Designing a minibinder against cytochrome P460

The starting design is an 84-residue minibinder that rests its second and fourth helices, along with a loop, against cytochrome P460 from Jannaschia. All structures and binding outcomes here come from computed models of the complex, not from measurement.

Target sequence: MRRLSMPALAAVLFSFPVSAQEAPTCALPADRYDMTAEQIDAMYDCMSDYMIQGYQAEGDEIAMAYRGWTQASIRPAVAGVHGERFLNTFVNDVGAEQYLRFEEGDFEMPVGSILAKEMIGIRDNGDARRAPLLIMTKVDDAPETDGWRYSGVQPTGQALRVSQSFCHDCHVNFDASDSMGYPVEEVRAPN

Starting binder sequence: GLEEALAKLRKASDKILELMKPYVLVINADDEDDLTPEQIRKKLIDLLEKAGDIKEFYVKMVAKALEDVRERNREAGGSDDDDQ

The two are predicted to dock like this:
């Protein structure tokens, strides 16, 4: 009978790269309103890992999950509010069917819907910088805000503490979309 | 309205300004992550002073956030004097 050879025990050091939180230099090649789609994609690629590492730094559940949700924007785009930052919206499975219709009317989002909005700001020197992750969660126990609970995660991973009425007093102006802002039309994801 | 909010900002304690940082970050903070109370005050004043016809709802939101923070601080018993 032939001897079965045992494979040598090799101690495989499985080293995952430890991401040091270094701030990349992500210069914008043009004014925020004059950037091409390719330039915006390159800016986001430069910032993307740095942003998520920051949001996840304190283990926030939504920060850990939202990049696996449906992206409602095909790329970041500047909107008129939230400091004229680049905005990029993700929606969880509960909310995706309704949200991705980009419908106006008297509908309500399902309870359990979550929107996560990434923001990229611009420094005075023209470099991109992180801004907070903004979150809207549809719940069944917030009638004073039409069922919306507002939250956020700072770029450092700490909770963003603002009052519900501060957020909703502006968002109530989007009453044709259940108090939600949609991405600008040119970046809306196909249904 | 605006004059009252500006007067409150000029008199607000550093404690209130630190509590305002999240509101600044939501509205109009493209600056450093580590804003000092002095930088928070400057950004809030600049926002309120730029509140022309185009962006007046930002002024209303900042003034409302300042009142909310001052009320929460007053209810927690943290402010001795916020009118300086």
């Amino acid at each position: 009978m032939r001897r079965l050879s045992m494979p040598a025990l090799a101690a495989v050091l499985f080293s995952f790269p430890v991401s040091a939180q270094e701030a990349p230099t992500c210069a914008l090649p043009a004014d925020r309103y004059d950037m091409t789609a390719e330039q915006i994609d390159a800016m986001y690629d430069c910032m993307s890992d740095y942003m998520i590492q920051g949001y996840q730094a304190e283990g926030d559940e939504i920060a850990m999950a939202y990049r696996g949700w449906t992206q409602a924007s095909i790329r970041p785009a500047v909107a008129g509010v939230h400091g004229e930052r680049f905005l990029n919206t993700f929606v969880n499975d509960v909310g995706a069917e309704q949200y991705l219709r980009f419908e106006e009317g008297d509908f309500e989002m399902p309870v359990g819907s979550i929107l996560a909005k990434e923001m990229i700001g611009i420094r005075d020197n023209g470099d991109a910088r992180r801004a907070p992750l903004l979150i809207m969660t549809k719940v069944d126990d917030a009638p004073e805000t039409d069922g919306w609970r507002y939250s956020g995660v700072q770029p450092t991973g700490q909770a963003l503490r603002v009052s519900q009425s501060f957020c909703h007093d502006c968002h109530v102006n989007f009453d044709a979309s259940d108090s939600m802002g949609y991405p600008v039309e040119e970046v809306r994801a196909p249904n | 309205g605006l004059e009252e909010a500006l007067a409150k900002l000029r008199k607000a304690s550093d404690k209130i300004l630190e509590l305002m940082k999240p509101y600044v970050l939501v509205i109009n903070a493209d600056d450093e992550d580590d804003l000092t109370p002095e930088q928070i005050r400057k950004k809030l004043i600049d926002l309120l002073e730029k509140a022309g016809d185009i962006k007046e709802f930002y002024v209303k939101m900042v003034a409302k956030a300042l009142e909310d923070v001052r009320e929460r601080n007053r209810e927690a018993g943290g402010s001795d004097d916020d009118d300086q």

From helix 2, the binder's Pro22, Tyr23, Leu25, Val26 and Ile27 cover a nonpolar target patch that includes Leu160, Val162 and Phe166. From helix 4, Met61 and Ala65 also meet target Phe166, while the binder's acidic loop pairs with target arginines.

What happens with Ile27→Met, in the binder's helix 2?

Prediction: The design comes out ahead of the start and becomes the current lead. Methionine lies against target Phe166 as isoleucine did, though this model lacks the earlier backbone hydrogen bond to target Gly83. A flexible, unbranched side chain may fit the ring more comfortably.

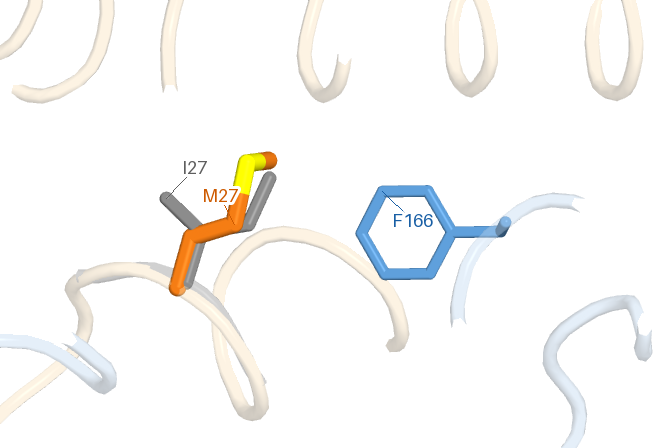
Ile27→Met beside target Phe166, with the old side chain gray, the new one orange and the target blue. Each close-up shows one of several predicted models, with close polar atoms joined by dashes; a bond that most other predictions lack is treated as absent in the text.

How does Val24→Glu fare in the same helix?

Prediction: It scores far below the lead. Valine only grazes target Arg85, and with glutamate the binder has no reliable placement. So light a contact does not explain the loss, though the charge may disturb the binder's own packing.

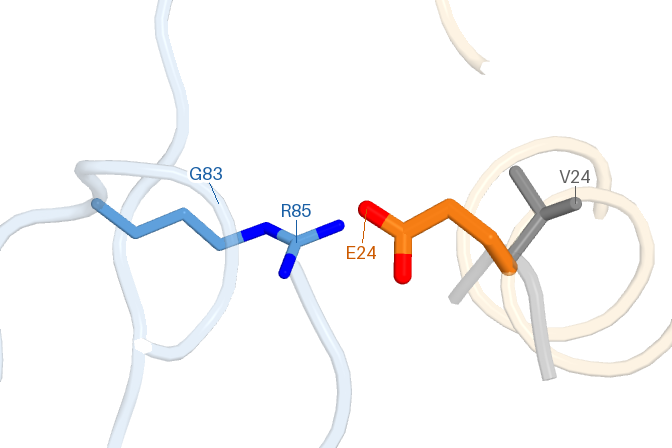
Val24→Glu with target Gly83 and Arg85.

What about Pro22→Ser?

Prediction: The swap is predicted to weaken binding sharply. Proline nestles against target Leu160 and Arg161, whereas the serine design finds no convincing position. A small polar residue probably cannot replace the ring's nonpolar surface.

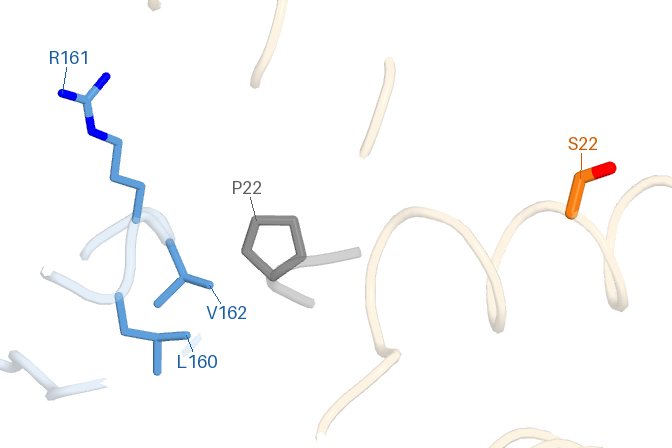
Pro22→Ser laid onto the earlier design's pose, with target Leu160, Arg161 and Val162.

In helix 4, what does Ala65→Asn do?

Prediction: This design falls far behind. Alanine sits against target Phe166. Asparagine instead hydrogen-bonds to target Ser163, while binder Asp68 loses its bond to that serine and binder Lys64 stops resting on target Ser165 and Phe166. The larger, polar group seems to disrupt a close fit.

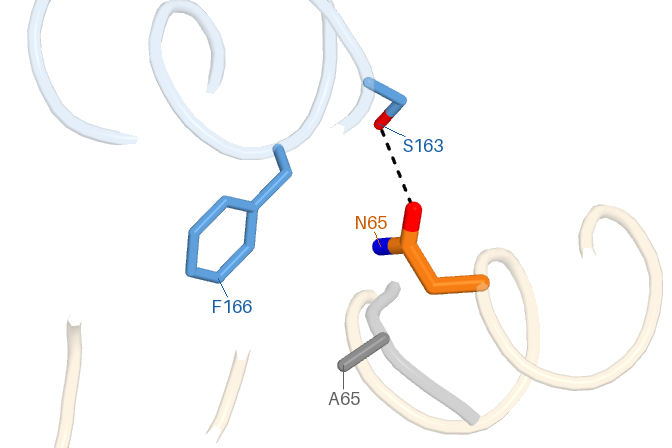
Ala65→Asn with target Ser163 and Phe166.

What follows from Ile54→Lys, in the loop before helix 4?

Prediction: It is predicted to strengthen binding, and it joins Met27 in the current lead. Isoleucine has no lasting target contact, while lysine brushes target Gly80, and binder Asp31 gains a salt bridge to target Arg129. A polar residue may suit this edge of the interface better.

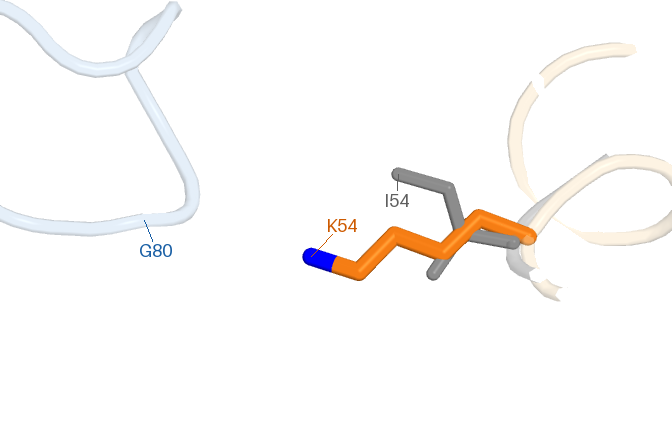
Ile54→Lys near target Gly80, with the old binder laid onto the new pose.

How does the acidic loop respond to Asp31→Tyr?

Prediction: The design scores level with the lead, so aspartate stays. Tyrosine still leans on target Arg129, trading the salt bridge for a backbone hydrogen bond, and binder Asp30 comes near the like-charged target Asp124. Gains and losses may cancel.

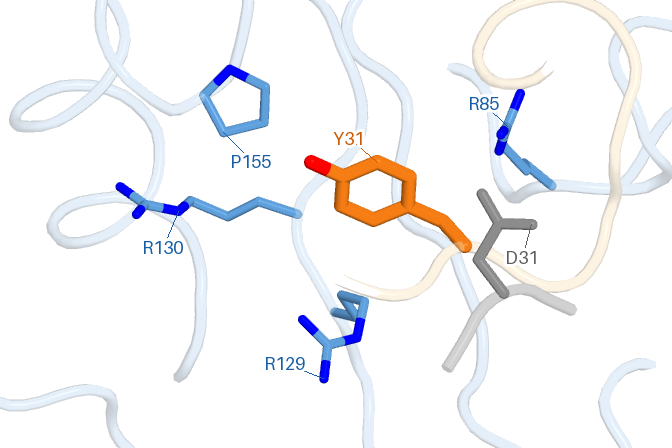
Asp31→Tyr with target Arg85, Arg129, Arg130 and Pro155.

What does reversing a charge with Asp68→Arg do in helix 4?

Prediction: The swap is predicted to impair binding. Aspartate hydrogen-bonds to target Ser163, whereas arginine lies against it and bonds to target Ser165. Binder Lys64 loses Ser165 and pairs with target Asp169, suggesting that arginine displaces a useful polar arrangement.

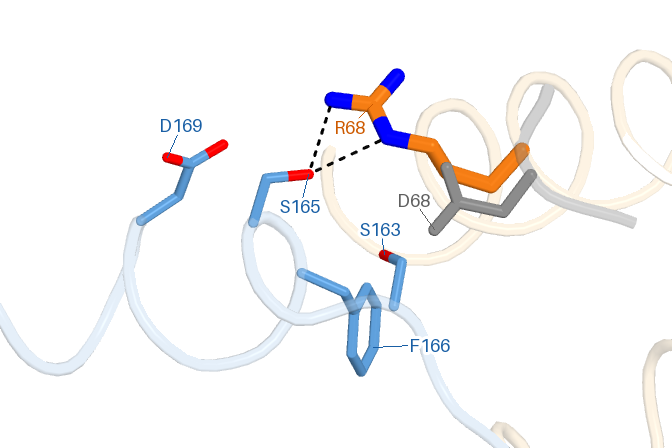
Asp68→Arg with target Ser163, Ser165, Phe166 and Asp169.

Back in helix 2, how does Pro22→Ile compare?

Prediction: It scores below the lead. Isoleucine keeps contact with target Arg161 but exchanges Leu160 for Val162, and binder Arg72 loses touch with Arg161. Taken with the serine result, this suggests that nonpolar surface helps but proline's particular shape matters too.

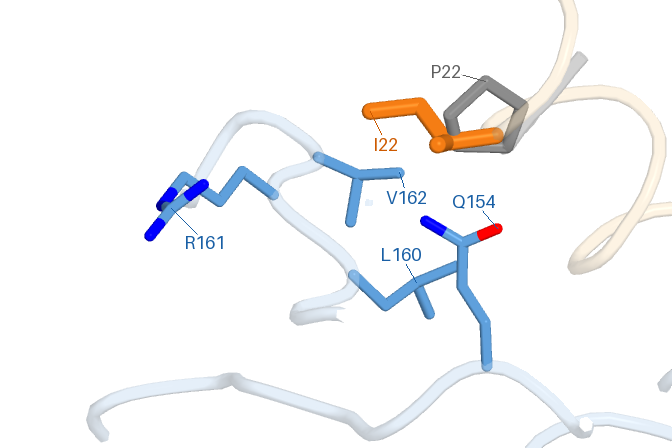
Pro22→Ile with target Gln154, Leu160, Arg161 and Val162.

Next door, what is the effect of Tyr23→Arg?

Prediction: It is predicted to diminish binding greatly. Tyrosine presses against target Val162 and Phe166 and hydrogen-bonds to the backbone of Ser163. With arginine, no dependable complex emerges, plausibly because a charge is poorly suited to this nonpolar patch.

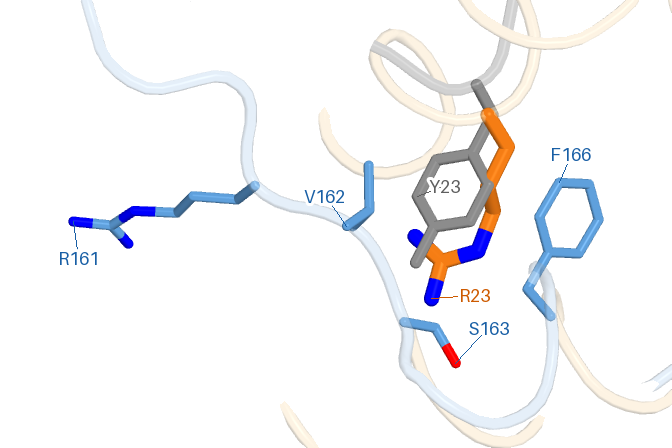
Tyr23→Arg with target Arg161, Val162, Ser163 and Phe166.

And Tyr23→Phe?

Prediction: The design comes out behind the lead. The ring still meets target Val162 and Phe166, but without the hydroxyl the bond to Ser163 disappears. Since arginine costs more, both ring and hydroxyl appear to contribute.

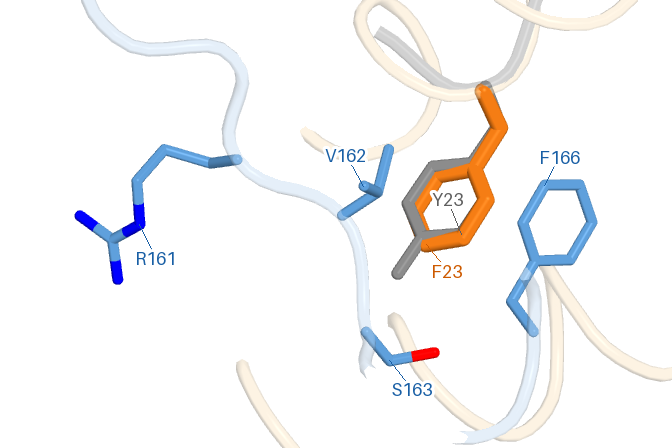
Tyr23→Phe with target Arg161, Val162, Ser163 and Phe166.

What does Ala29→Asn do in the loop after helix 2?

Prediction: Modelled binding is about unchanged, and alanine stays. Contact with target Gly83 gives way to a hydrogen bond with the backbone of target Ile122. Binder Asp31 loses its salt bridge to target Arg129, perhaps offsetting the new bond.

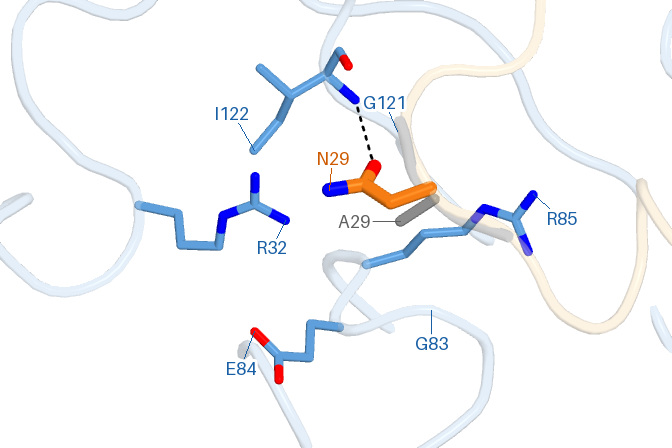
Ala29→Asn with target residues including Gly83, Arg85 and Ile122.

How about Asn28→Asp, one position earlier?

Prediction: It roughly ties with the lead and is not kept. Both residues make a backbone hydrogen bond with target Arg85, and the added negative charge forms no salt bridge.

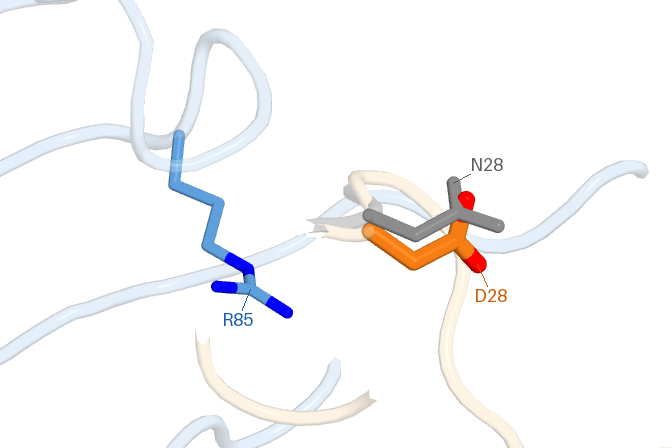
Asn28→Asp with target Arg85.

What happens at that position with Asn28→Gly?

Prediction: The swap is predicted to boost binding, and the current lead now carries it with Met27 and Lys54. Glycine gives up the bond to target Arg85 and only skims His82, Gly83 and Arg85. However, binder Val26 gains contact with target Leu160, and binder Asp30 forms a salt bridge with Arg85. Glycine's backbone freedom may let its neighbours settle into better positions.

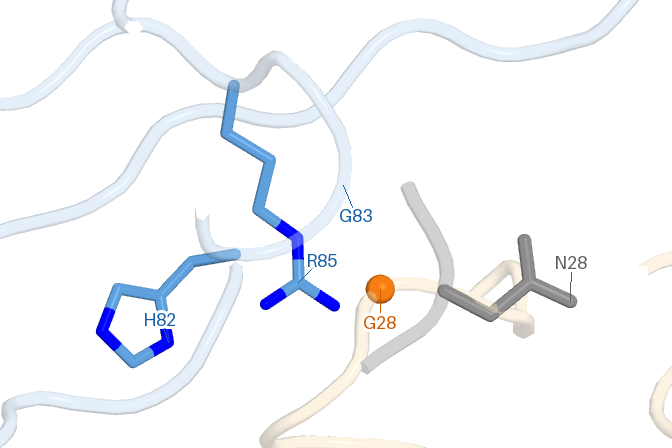
Asn28→Gly with target His82, Gly83 and Arg85.

How does Lys21→Leu fare in helix 2?

Prediction: It scores about even with the lead, so lysine remains. Lysine makes no persistent target contact, and leucine just reaches target Gln154. Binder Asp33 gains contact with target Pro155 and Thr156, but loop salt bridges to target Arg85 and Arg123 are lost, as is binder Met27's backbone bond to target Gly83.

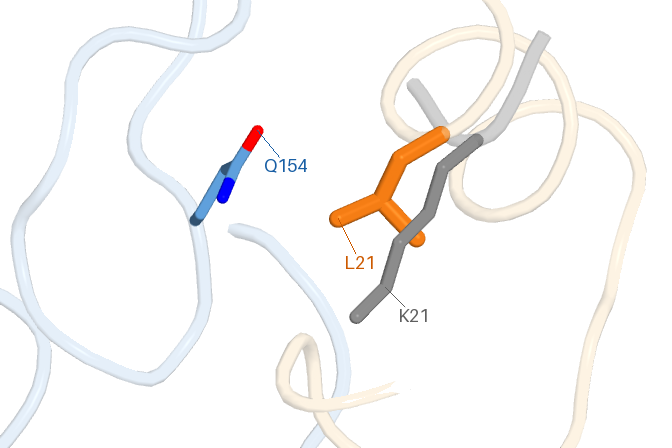
Lys21→Leu with target Gln154.

What comes of Ala29→Pro in the loop?

Prediction: The result is essentially a draw, and the swap is dropped. In this lead, neither residue holds steadily to the target. Binder Val26 gains a backbone hydrogen bond to target Arg85 without evident benefit.

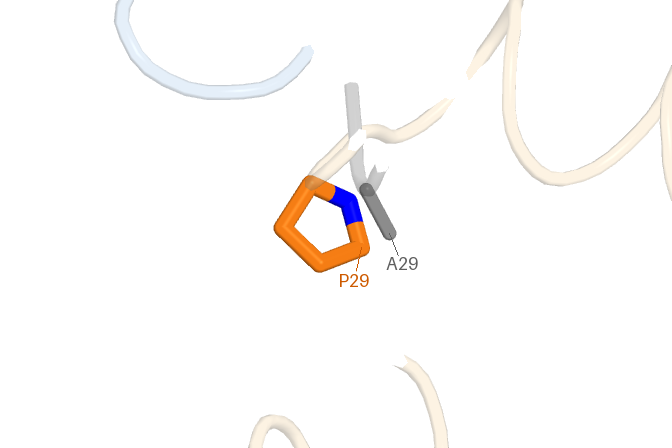
Ala29→Pro, with no target residue close enough to draw.

What does Ala76→Arg do, far along helix 4?

Prediction: Expected binding hardly moves, and the lead stands. Neither side chain engages the target, so the position probably lies outside the interface.

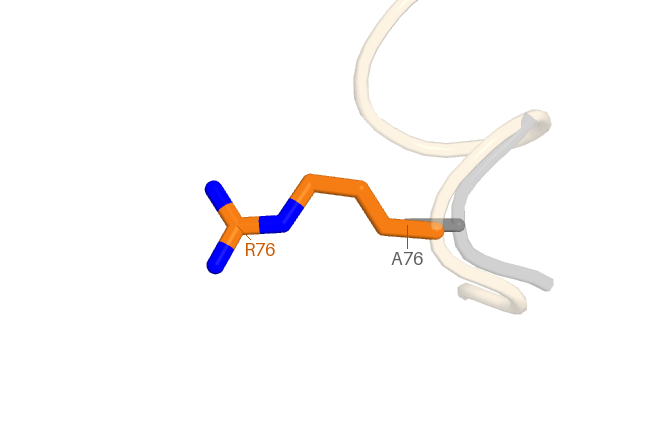
Ala76→Arg, with no target residue near enough to show.

The best design overall is Ile27→Met/Asn28→Gly/Ile54→Lys. It comes out far ahead of the start in the prediction, with a confidently modelled interface.

Final binder sequence: GLEEALAKLRKASDKILELMKPYVLVMGADDEDDLTPEQIRKKLIDLLEKAGDKKEFYVKMVAKALEDVRERNREAGGSDDDDQ

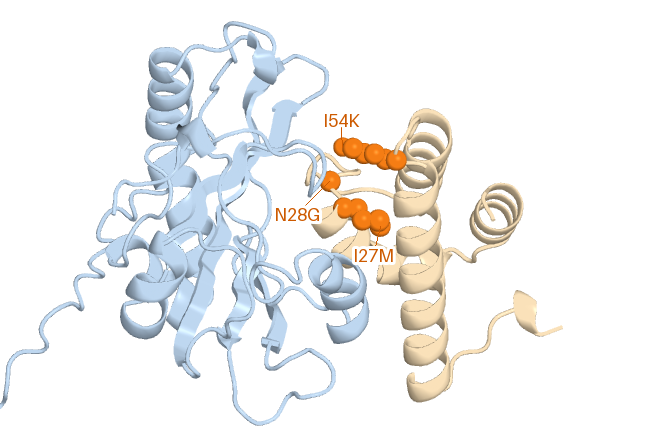
The final complex, with the target pale blue, the binder pale orange and the side chains that differ from the start as orange spheres.

The predictions favor a binder that covers target Leu160, Val162 and Phe166 with closely fitting nonpolar groups, supplied here by Tyr23, Leu25, Val26, Met27, Met61 and Ala65, with Pro22 alongside on target Arg161. Among the residues tried, they prefer proline at binder position 22, a ring with a hydroxyl at 23, flexible methionine at 27 and small alanine at 65.

Around that core, they favor Asp68 bonding to target Ser163, Lys54 reaching the backbone of target Gly80, and Gly28 leading into a loop whose Asp30 and Asp33 pair with target arginines. Binder positions 21, 29, 31 and 76 tolerate the swaps tried. The changes to avoid are replacing Pro22 or Tyr23, placing a negative charge at 24, putting a larger polar group at 65 and reversing the charge at 68.